Antibody mutations against a carrier domain-containing protein

A loop glutamate stands out on the target, a carrier domain-containing protein: the starting antibody's CDR-H2 loop holds it with backbone hydrogen bonds. Nearby, CDR-H3 meets a leucine-rich patch, and the light chain lies against helices.

Target: MTERDTALPAIDPALRERMVEGICALLPHVLKREVTGATADTTLMEALGMSSTSGLELILELEERLDLEISVEELGRDDFGTVGTLADYVAGNLLPEA

Starting antibody Fv: VH: EVQLVESGGGLVQPGGSLRLSCAASGFTISNYHMSWVRQAPGKGPEWVANILTSRGTIHYVDSVKGRFTISRDNAKNSLYLQMNSLRAEDTAVYYCARRNNLLGPLGYWGQGTLVTVSS VL: DIQMTQSPSSLSASVGDRVTVTCRASEFIASFLNWYQQKPGKAPKVLIYAASYLQSGVPSRFSGSGSGTDFTLTISSLQPEDFATYYCQQNFGLVGTFGQGTKLEIK

The two are predicted to dock like this:
Amino acid sequence: MTERDTALPAIDPALRERMVEGICALLPHVLKREVTGATADTTLMEALGMSSTSGLELILELEERLDLEISVEELGRDDFGTVGTLADYVAGNLLPEA
Amino acid sequence: EVQLVESGGGLVQPGGSLRLSCAASGFTISNYHMSWVRQAPGKGPEWVANILTSRGTIHYVDSVKGRFTISRDNAKNSLYLQMNSLRAEDTAVYYCARRNNLLGPLGYWGQGTLVTVSS
Amino acid sequence: DIQMTQSPSSLSASVGDRVTVTCRASEFIASFLNWYQQKPGKAPKVLIYAASYLQSGVPSRFSGSGSGTDFTLTISSLQPEDFATYYCQQNFGLVGTFGQGTKLEIK
């Protein structure tokens, strides 16, 4: 059953969990240093020192390594609050896959 | 019912070409990431190529880059693998596969089509 | 490429046995690991996804564990229909890589 609508589908908690895990796994690669103990509540800019440049690099790495197609048209600074808020943005802005 | 049916396999000499087809039914092929996976006799599966939905982004395993081309015909609900410059190591059963959902495993597979590359 | 190394390559066991199969990734893949069962002449069938989640319709005697680089598939009480080859597969990298397989045979 394909969900097709003009509004974003409800975020599946399992999908969100997978997105959080994927972001956390990619943080060392993007930040070029060891990252331990990151969770959905970890602040990207404050705790991890992520810049807007490294944030966009993280999006690109997510698309490439996880085989995702992510819309960046609505991406804003607030979407880089925590790992969890970024996961919510990614899950909510995927290009359709039925 | 989701079904995937591969065709186009056969015996071919090294340097030859074959075109594999995968007819999909029970879902719209353009709505899913589609993959080709091959399995040589006595070996594990090897992911060969995929094609993403909207942007049409394509990935290949290094061993087939420049020789194989994945494509999709949305009107025919079909996936293709054009195989050129075939080598003996390309001998395998080729499967068309679809993942279950976003980030999911490959849950839907066809029956496979055998490609034998031999002089 | 992310290399997936399975062990053992083959295993003999009796109905009712508890068996484990391991899979090791050459780099960190978090929990992006799937387990498949394959019988001769058939395509692989999903058993476990995301390291530890049971695919719908798969018996509860199958379980998966691990994260990072080391993963385990467990069958708690082996049944006659479980004699097959088992593959792990990562889906974290650009091209998903399968392990070489573990063949489970009747003792």
């Amino acid at each position: 059953m394909t969900e097709r609508d003009t509004a974003l589908p409800a975020i599946d908690p399992a999908l969100r969990e997978r997105m959080v895990e994927g972001i956390c796994a990619l943080l060392p690669h993007v930040l070029k240093r060891e990252v331990t103990g990151a969770t959905a509540d970890t602040t990207l800019m404050e705790a991890l020192g992520m810049s807007s440049t490294s944030g966009l690099e993280l999006i690109l790495e997510l698309e490439e390594r996880l085989d995702l197609e992510i819309s960046v048209e609505e991406l804003g600074r607030d979407d880089f609050g925590t790992v969890g808020t970024l996961a919510d943005y990614v899950a909510g802005n995927l290009l359709p896959e039925a | 019912e989701v079904q995937l049916v591969e065709s186009g396999g056969g015996l071919v000499q090294p340097g030859g070409s074959l075109r594999l087809s995968c007819a999909a039914s029970g879902f719209t092929i353009s709505n899913y990431h589609m993959s080709w996976v091959r399995q040589a006799p006595g070996k594990g599966p090897e992911w060969v190529a995929n094609i993403l939905t909207s942007r049409g982004t394509i990935h290949y395993v290094d061993s087939v880059k420049g020789r194989f081309t994945i494509s999709r015909d949305n009107a025919k609900n079909s996936l293709y693998l054009q195989m050129n410059s075939l080598r003996a190591e390309d001998t395998a059963v080729y499967y068309c596969a679809r993942r279950n959902n976003l980030l999911g495993p490959l849950g839907y597979w066809g029956q496979g089509t055998l490609v034998t590359v031999s002089s | 490429d992310i290399q997936m190394t399975q062990s053992p390559s083959s295993l003999s066991a009796s109905v009712g046995d508890r068996v484990t199969v391991t899979c090791r990734a050459s780099e960190f893949i978090a929990s992006f690991l799937n387990w498949y069962q394959q019988k001769p002449g058939k395509a692989p069938k999903v058993l476990i996804y995301a390291a530890s989640y049971l695919q719908s319709g798969v018996p509860s005697r199958f379980s998966g564990s691990g994260s990072g680089t080391d993963f385990t598939l467990t069958i708690s009480s082996l049944q006659p229909e479980d004699f097959a080859t088992y593959y792990c597969q990562q889906n974290f990298g650009l091209v998903g890589t399968f392990g070489q397989g573990t063949k489970l045979e009747i003792k």

All structures here are computed, and each mutation's effect is deduced from how a prediction model rates the interface, not from measurement. Numbering is sequential along each chain. Each step alters the current lead, the best design so far, which at first is the starting antibody.

Step 1. Q: Heavy Leu102 touches target Leu15, Leu68 and Leu94, and light Phe32 touches target Gly22 and Leu66. What does heavy L102F/light F32W do? A: By the model, the variant is far less likely to bind. It has no reliable placement on the target, and this step cannot separate the mutations' effects.

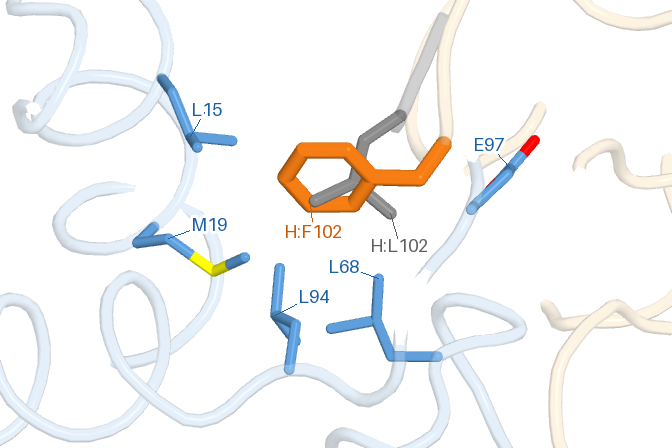
Heavy L102F overlaid on the earlier pose, with the old side chain gray, the new one orange, and target residues including Leu15, Leu68 and Leu94 blue. Only one of the repeated predictions is pictured each time, with dashes for its possible hydrogen bonds; the text goes by what most predictions agree on, which may be fewer bonds.

Step 2. Q: Heavy Asn31 grazes target Glu97 and Ala98, while heavy Ser54 contacts target Leu95 and hydrogen-bonds through its backbone to Glu69. How does heavy N31I/S54Y fare? A: Binding becomes much less likely in the model, with no dependable pose. Tyrosine may crowd the loop around target Glu69, though the isoleucine could also be responsible.

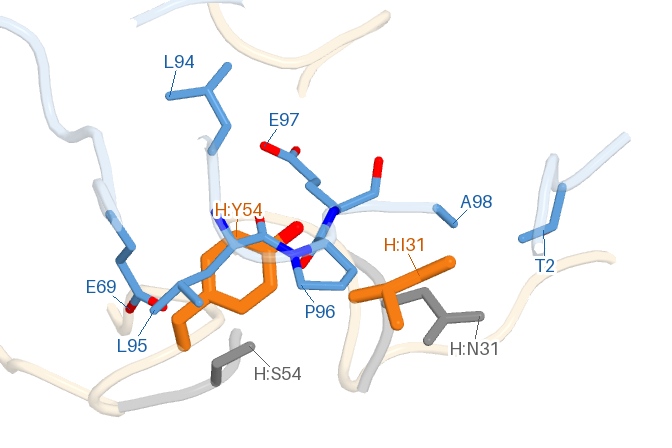
Heavy N31I/S54Y on the earlier pose, near target Glu69, Leu95, Glu97 and Ala98.

Step 3. Q: Heavy His33 rests against target Asp67, its backbone bonding to Glu97, and heavy Ser54 meets target Glu69 and Leu95. What follows from heavy H33L/S54A? A: This design is more likely to bind, by the model, and becomes the current lead. Heavy Leu33 stays on target Asp67 but loses the Glu97 bond, while heavy Ala54 keeps serine's contacts. Heavy Leu52 now reaches target Leu68, and heavy Thr57 hydrogen-bonds to target Glu69. CDR-H2 seems to settle more closely, though neither mutation can be credited alone.

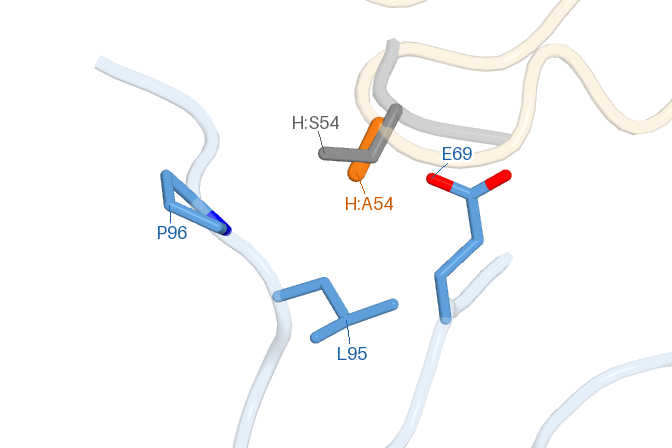
Heavy S54A with target Glu69, Leu95 and Pro96.

Step 4. Q: Light Ser31 hydrogen-bonds to target Glu21 through both backbone and side chain. What happens with light S31W? A: The model finds it far less likely to bind and cannot place it confidently. Tryptophan removes the hydroxyl and adds bulk, probably disrupting the hold on the glutamate.

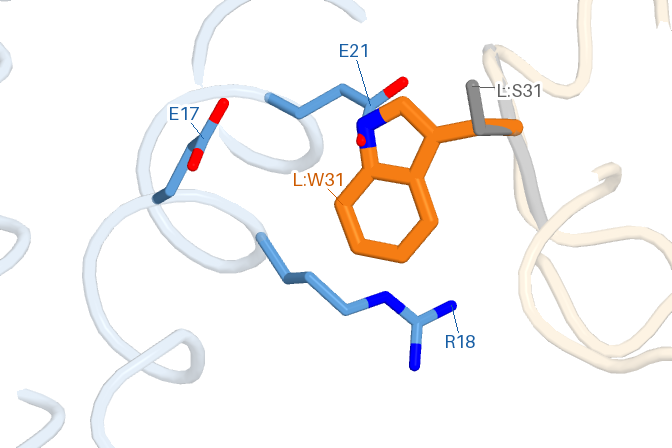
Light S31W on the earlier pose, beside target Glu17, Arg18 and Glu21.

Step 5. Q: Heavy Asn31 brushes target Glu97 and Ala98, and light Ala30 sits against target Glu21. What about heavy N31L/light A30N? A: Predicted binding is much less likely, and the pose is uncertain. Asparagine may fit poorly against the helix, or heavy position 31 may prefer a polar residue.

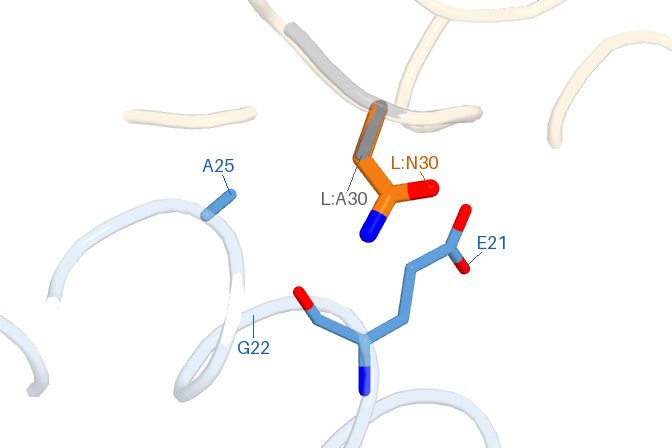
Light A30N on the earlier pose, facing target Glu21, Gly22 and Ala25.

Step 6. Q: Light Phe92, in CDR-L3, covers target Ala25, Leu26 and Leu66. How does light F92E compare? A: It is far less likely to bind than the current lead, by the model. No trustworthy pose emerges, but burying a charge against these nonpolar residues would presumably be costly.

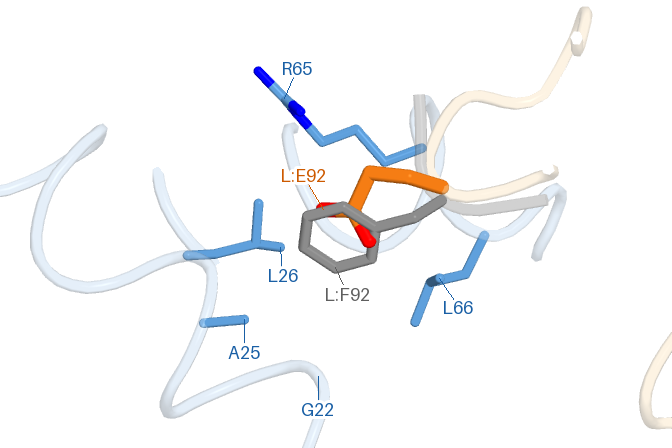
Light F92E on the earlier pose, with target Ala25, Leu26 and Leu66.

Step 7. Q: Heavy Asn50 hydrogen-bonds to target Asp67. What is the effect of heavy N50V? A: The modelled likelihood of binding drops sharply, leaving no clear placement. Valine's side chain cannot make that bond, and its branched shape may also disturb the base of CDR-H2.

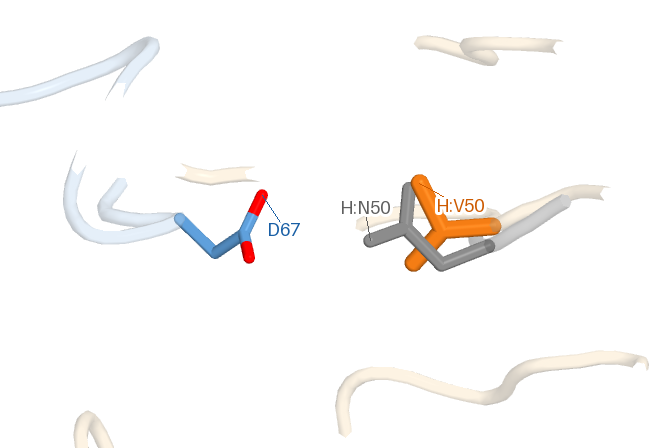
Heavy N50V on the earlier pose, next to target Asp67.

Step 8. Q: Heavy Leu52 lies along target Asp67, Leu68 and Glu69, while light Gly93 just reaches target Arg65. What comes of heavy L52Q/light G93P? A: The pair leaves the antibody much less likely to bind, by the model, and its contacts unresolved. Glutamine may weaken nonpolar packing, proline may distort CDR-L3, or both.

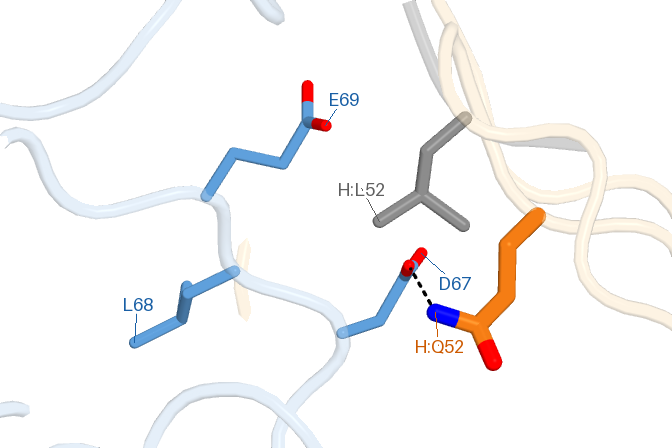
Heavy L52Q alongside target Asp67, Leu68 and Glu69.

Step 9. Q: Heavy Arg55 forms a salt bridge with target Glu63, touches Glu69 and Leu95, and hydrogen-bonds to Glu69 and the Ile70 backbone. What does heavy R55A do? A: By the model, binding is far less likely. The pose is unreliable, but alanine lacks the charge and reach to engage target Glu63 and Ile70, a plausible cause.

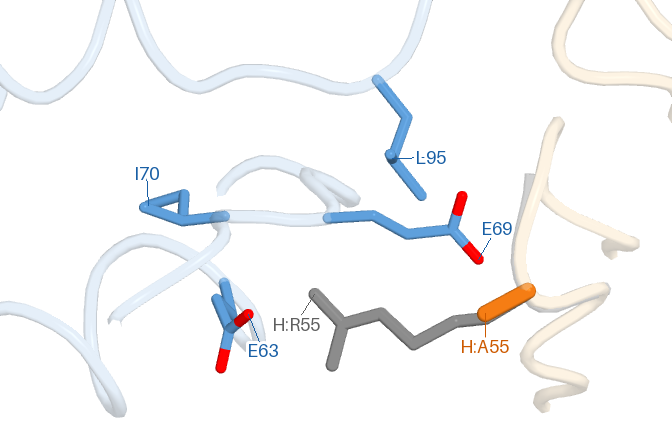
Heavy R55A with target Glu63, Glu69, Ile70 and Leu95.

Step 10. Q: In the current lead, light Phe32 nestles against target Arg18, Gly22 and Leu66. How does light F32W fare alone? A: The variant is much less likely to bind in the model, which settles on no pose. The larger ring may fit badly between the helices. This mutation could therefore account for step 1.

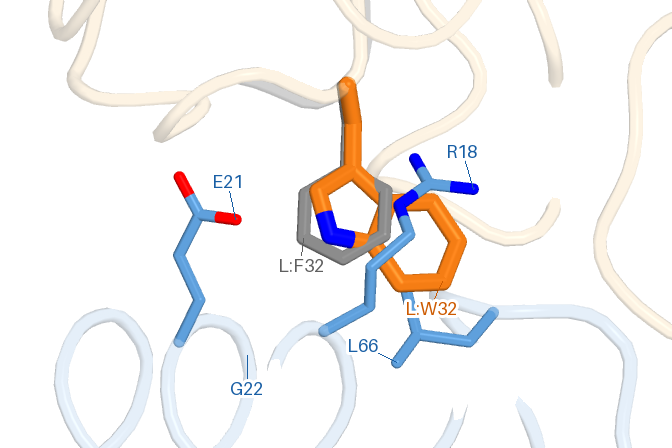
Light F32W on the earlier pose, among target Arg18, Glu21, Gly22 and Leu66.

Step 11. Q: Heavy Leu52 contacts target Asp67 through Glu69, and light Phe32 contacts target Arg18, Gly22 and Leu66. What about heavy L52K/light F32L? A: The model rates it far less likely to bind and offers no firm placement. Despite the acidic neighbours, lysine may pack poorly, or leucine may underfill the ring's space.

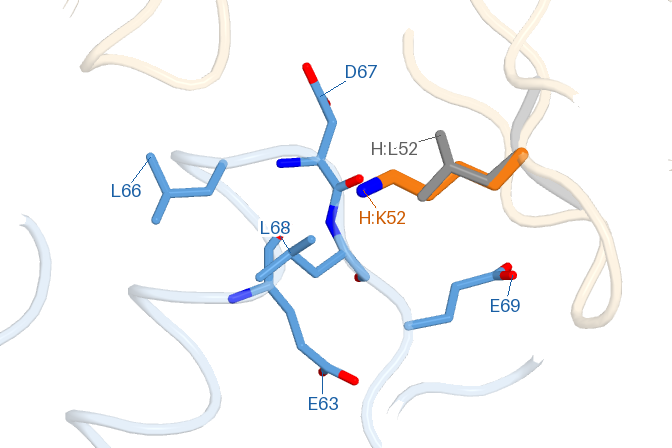
Heavy L52K on the earlier pose, near target Asp67, Leu68 and Glu69.

Step 12. Q: Light Phe92 lies over target Ala25, Leu26 and Leu66. What follows from light F92Q? A: Binding is predicted to be much less likely, with the pose in doubt. Since neutral glutamine suffers as glutamate does, losing the hydrophobic ring seems a better explanation than charge alone.

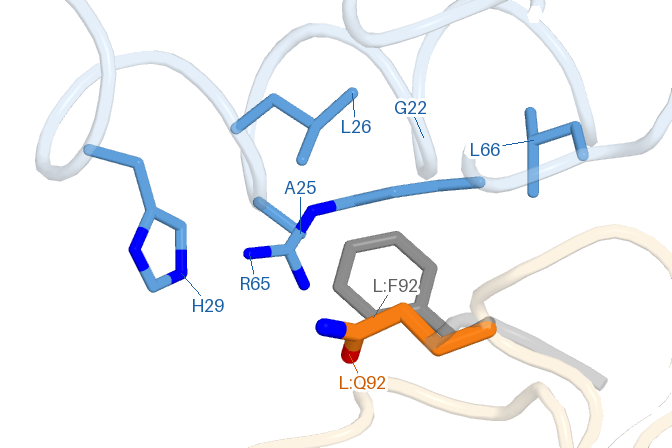
Light F92Q on the earlier pose, facing target Ala25, Leu26 and Leu66.

Step 13. Q: Light Ser31 bonds to target Glu21, and light Phe32 meets target Arg18, Gly22 and Leu66. How does light S31V/F32L compare? A: It is far less likely to bind, by the model, and yields no dependable contacts. Losing either the hydroxyl or the flat ring could loosen CDR-L1 from the helix.

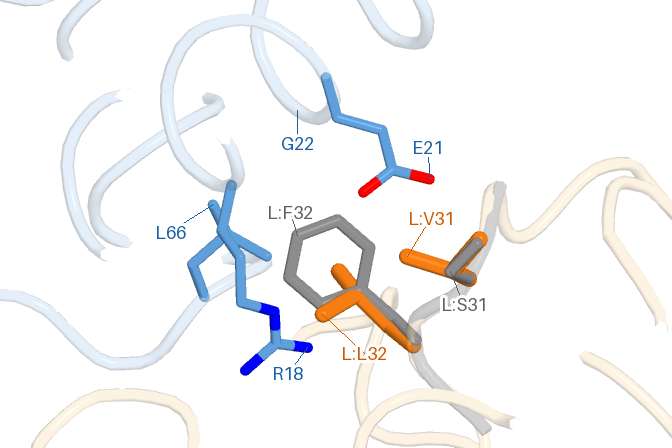
Light S31V/F32L on the earlier pose, with target Arg18, Glu21, Gly22 and Leu66.

Step 14. Q: In the current lead, heavy Leu102 leans only on target Leu94. What happens with heavy L102Y? A: The model finds this design far more likely to bind, and it becomes the current lead. Heavy Tyr102 contacts target Leu68 and Leu94 and hydrogen-bonds to the Leu95 backbone. Heavy Thr53 loses contact with target Glu97, as does light Phe92 with target Leu66. A ring that covers the leucines while its hydroxyl anchors to backbone probably outweighs those losses.

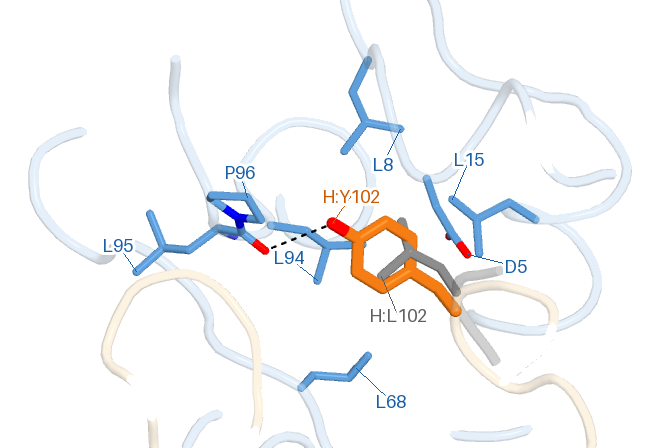
Heavy L102Y among target Leu15, Leu68, Leu94 and Leu95.

Step 15. Q: Heavy Tyr32 hydrogen-bonds to the backbone of target Thr2, and light Phe32 touches target Arg18, Glu21, Gly22 and Leu66. What does heavy Y32H/light F32W do? A: Binding becomes much less likely, by the model. Heavy His32 only skims target Glu97, and light Trp32 keeps just target Arg18 and Leu66. Light Ser31 loses its backbone bond to target Glu21, and heavy Leu103 leaves target Met19. Bonds gained from heavy Asn50 to target Asp67, and from heavy Arg99 and Tyr102 to target Glu97, apparently cannot compensate. Step 10 suggests tryptophan is at fault, though histidine may contribute.

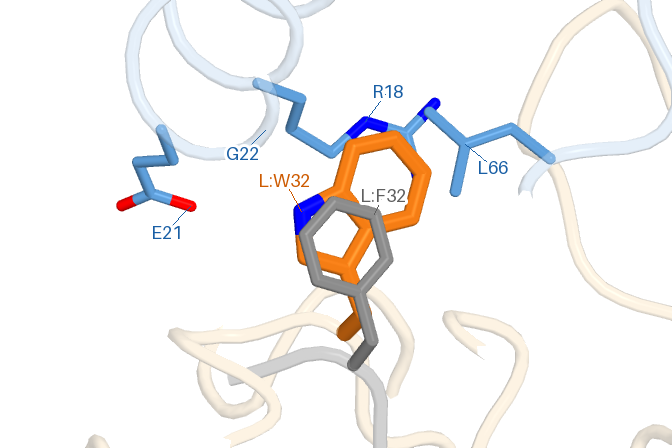
Light F32W beside target Arg18, Glu21, Gly22 and Leu66.

The best design comes from step 14 and carries heavy H33L/S54A/L102Y. By the model, it is far more likely to bind than the starting antibody, and its interface is confidently predicted.

Final antibody Fv: VH: EVQLVESGGGLVQPGGSLRLSCAASGFTISNYLMSWVRQAPGKGPEWVANILTARGTIHYVDSVKGRFTISRDNAKNSLYLQMNSLRAEDTAVYYCARRNNYLGPLGYWGQGTLVTVSS VL: DIQMTQSPSSLSASVGDRVTVTCRASEFIASFLNWYQQKPGKAPKVLIYAASYLQSGVPSRFSGSGSGTDFTLTISSLQPEDFATYYCQQNFGLVGTFGQGTKLEIK

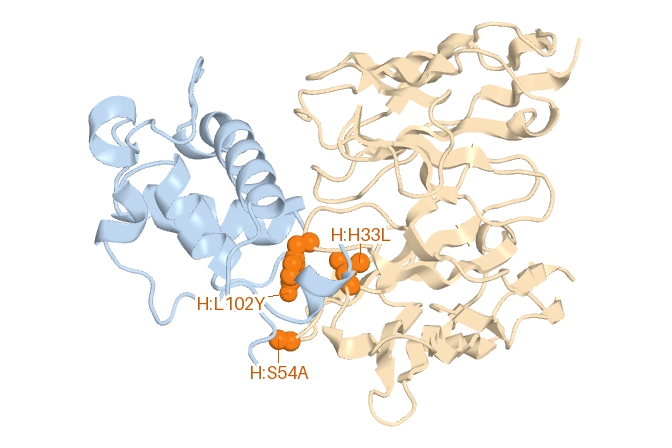
The whole final complex, with the target pale blue, the antibody pale orange, and side chains that differ from the start as orange spheres.

Against this target, the predictions favor a CDR-H2 loop that surrounds target Glu69 with hydrogen bonds from its backbone and from heavy Thr53 and Thr57. They favor the long, positive heavy Arg55 opposite target Glu63, and asparagine over valine at heavy 50, although its bond to target Asp67 is absent from the final design. Heavy Leu33, Leu52 and Ala54 appear to suit this region, but the evidence comes only from paired mutations.

On the leucine-rich patch, the predictions favor tyrosine at heavy 102, offering both a ring and a hydroxyl, beside the nonpolar heavy Leu103. Along the helices, they favor small, polar light Ser31 at target Glu21, and phenylalanine at light 32 and 92. They argue against tryptophan at light 31 or 32, polar replacements at light 92, and trimming heavy Arg55 to alanine.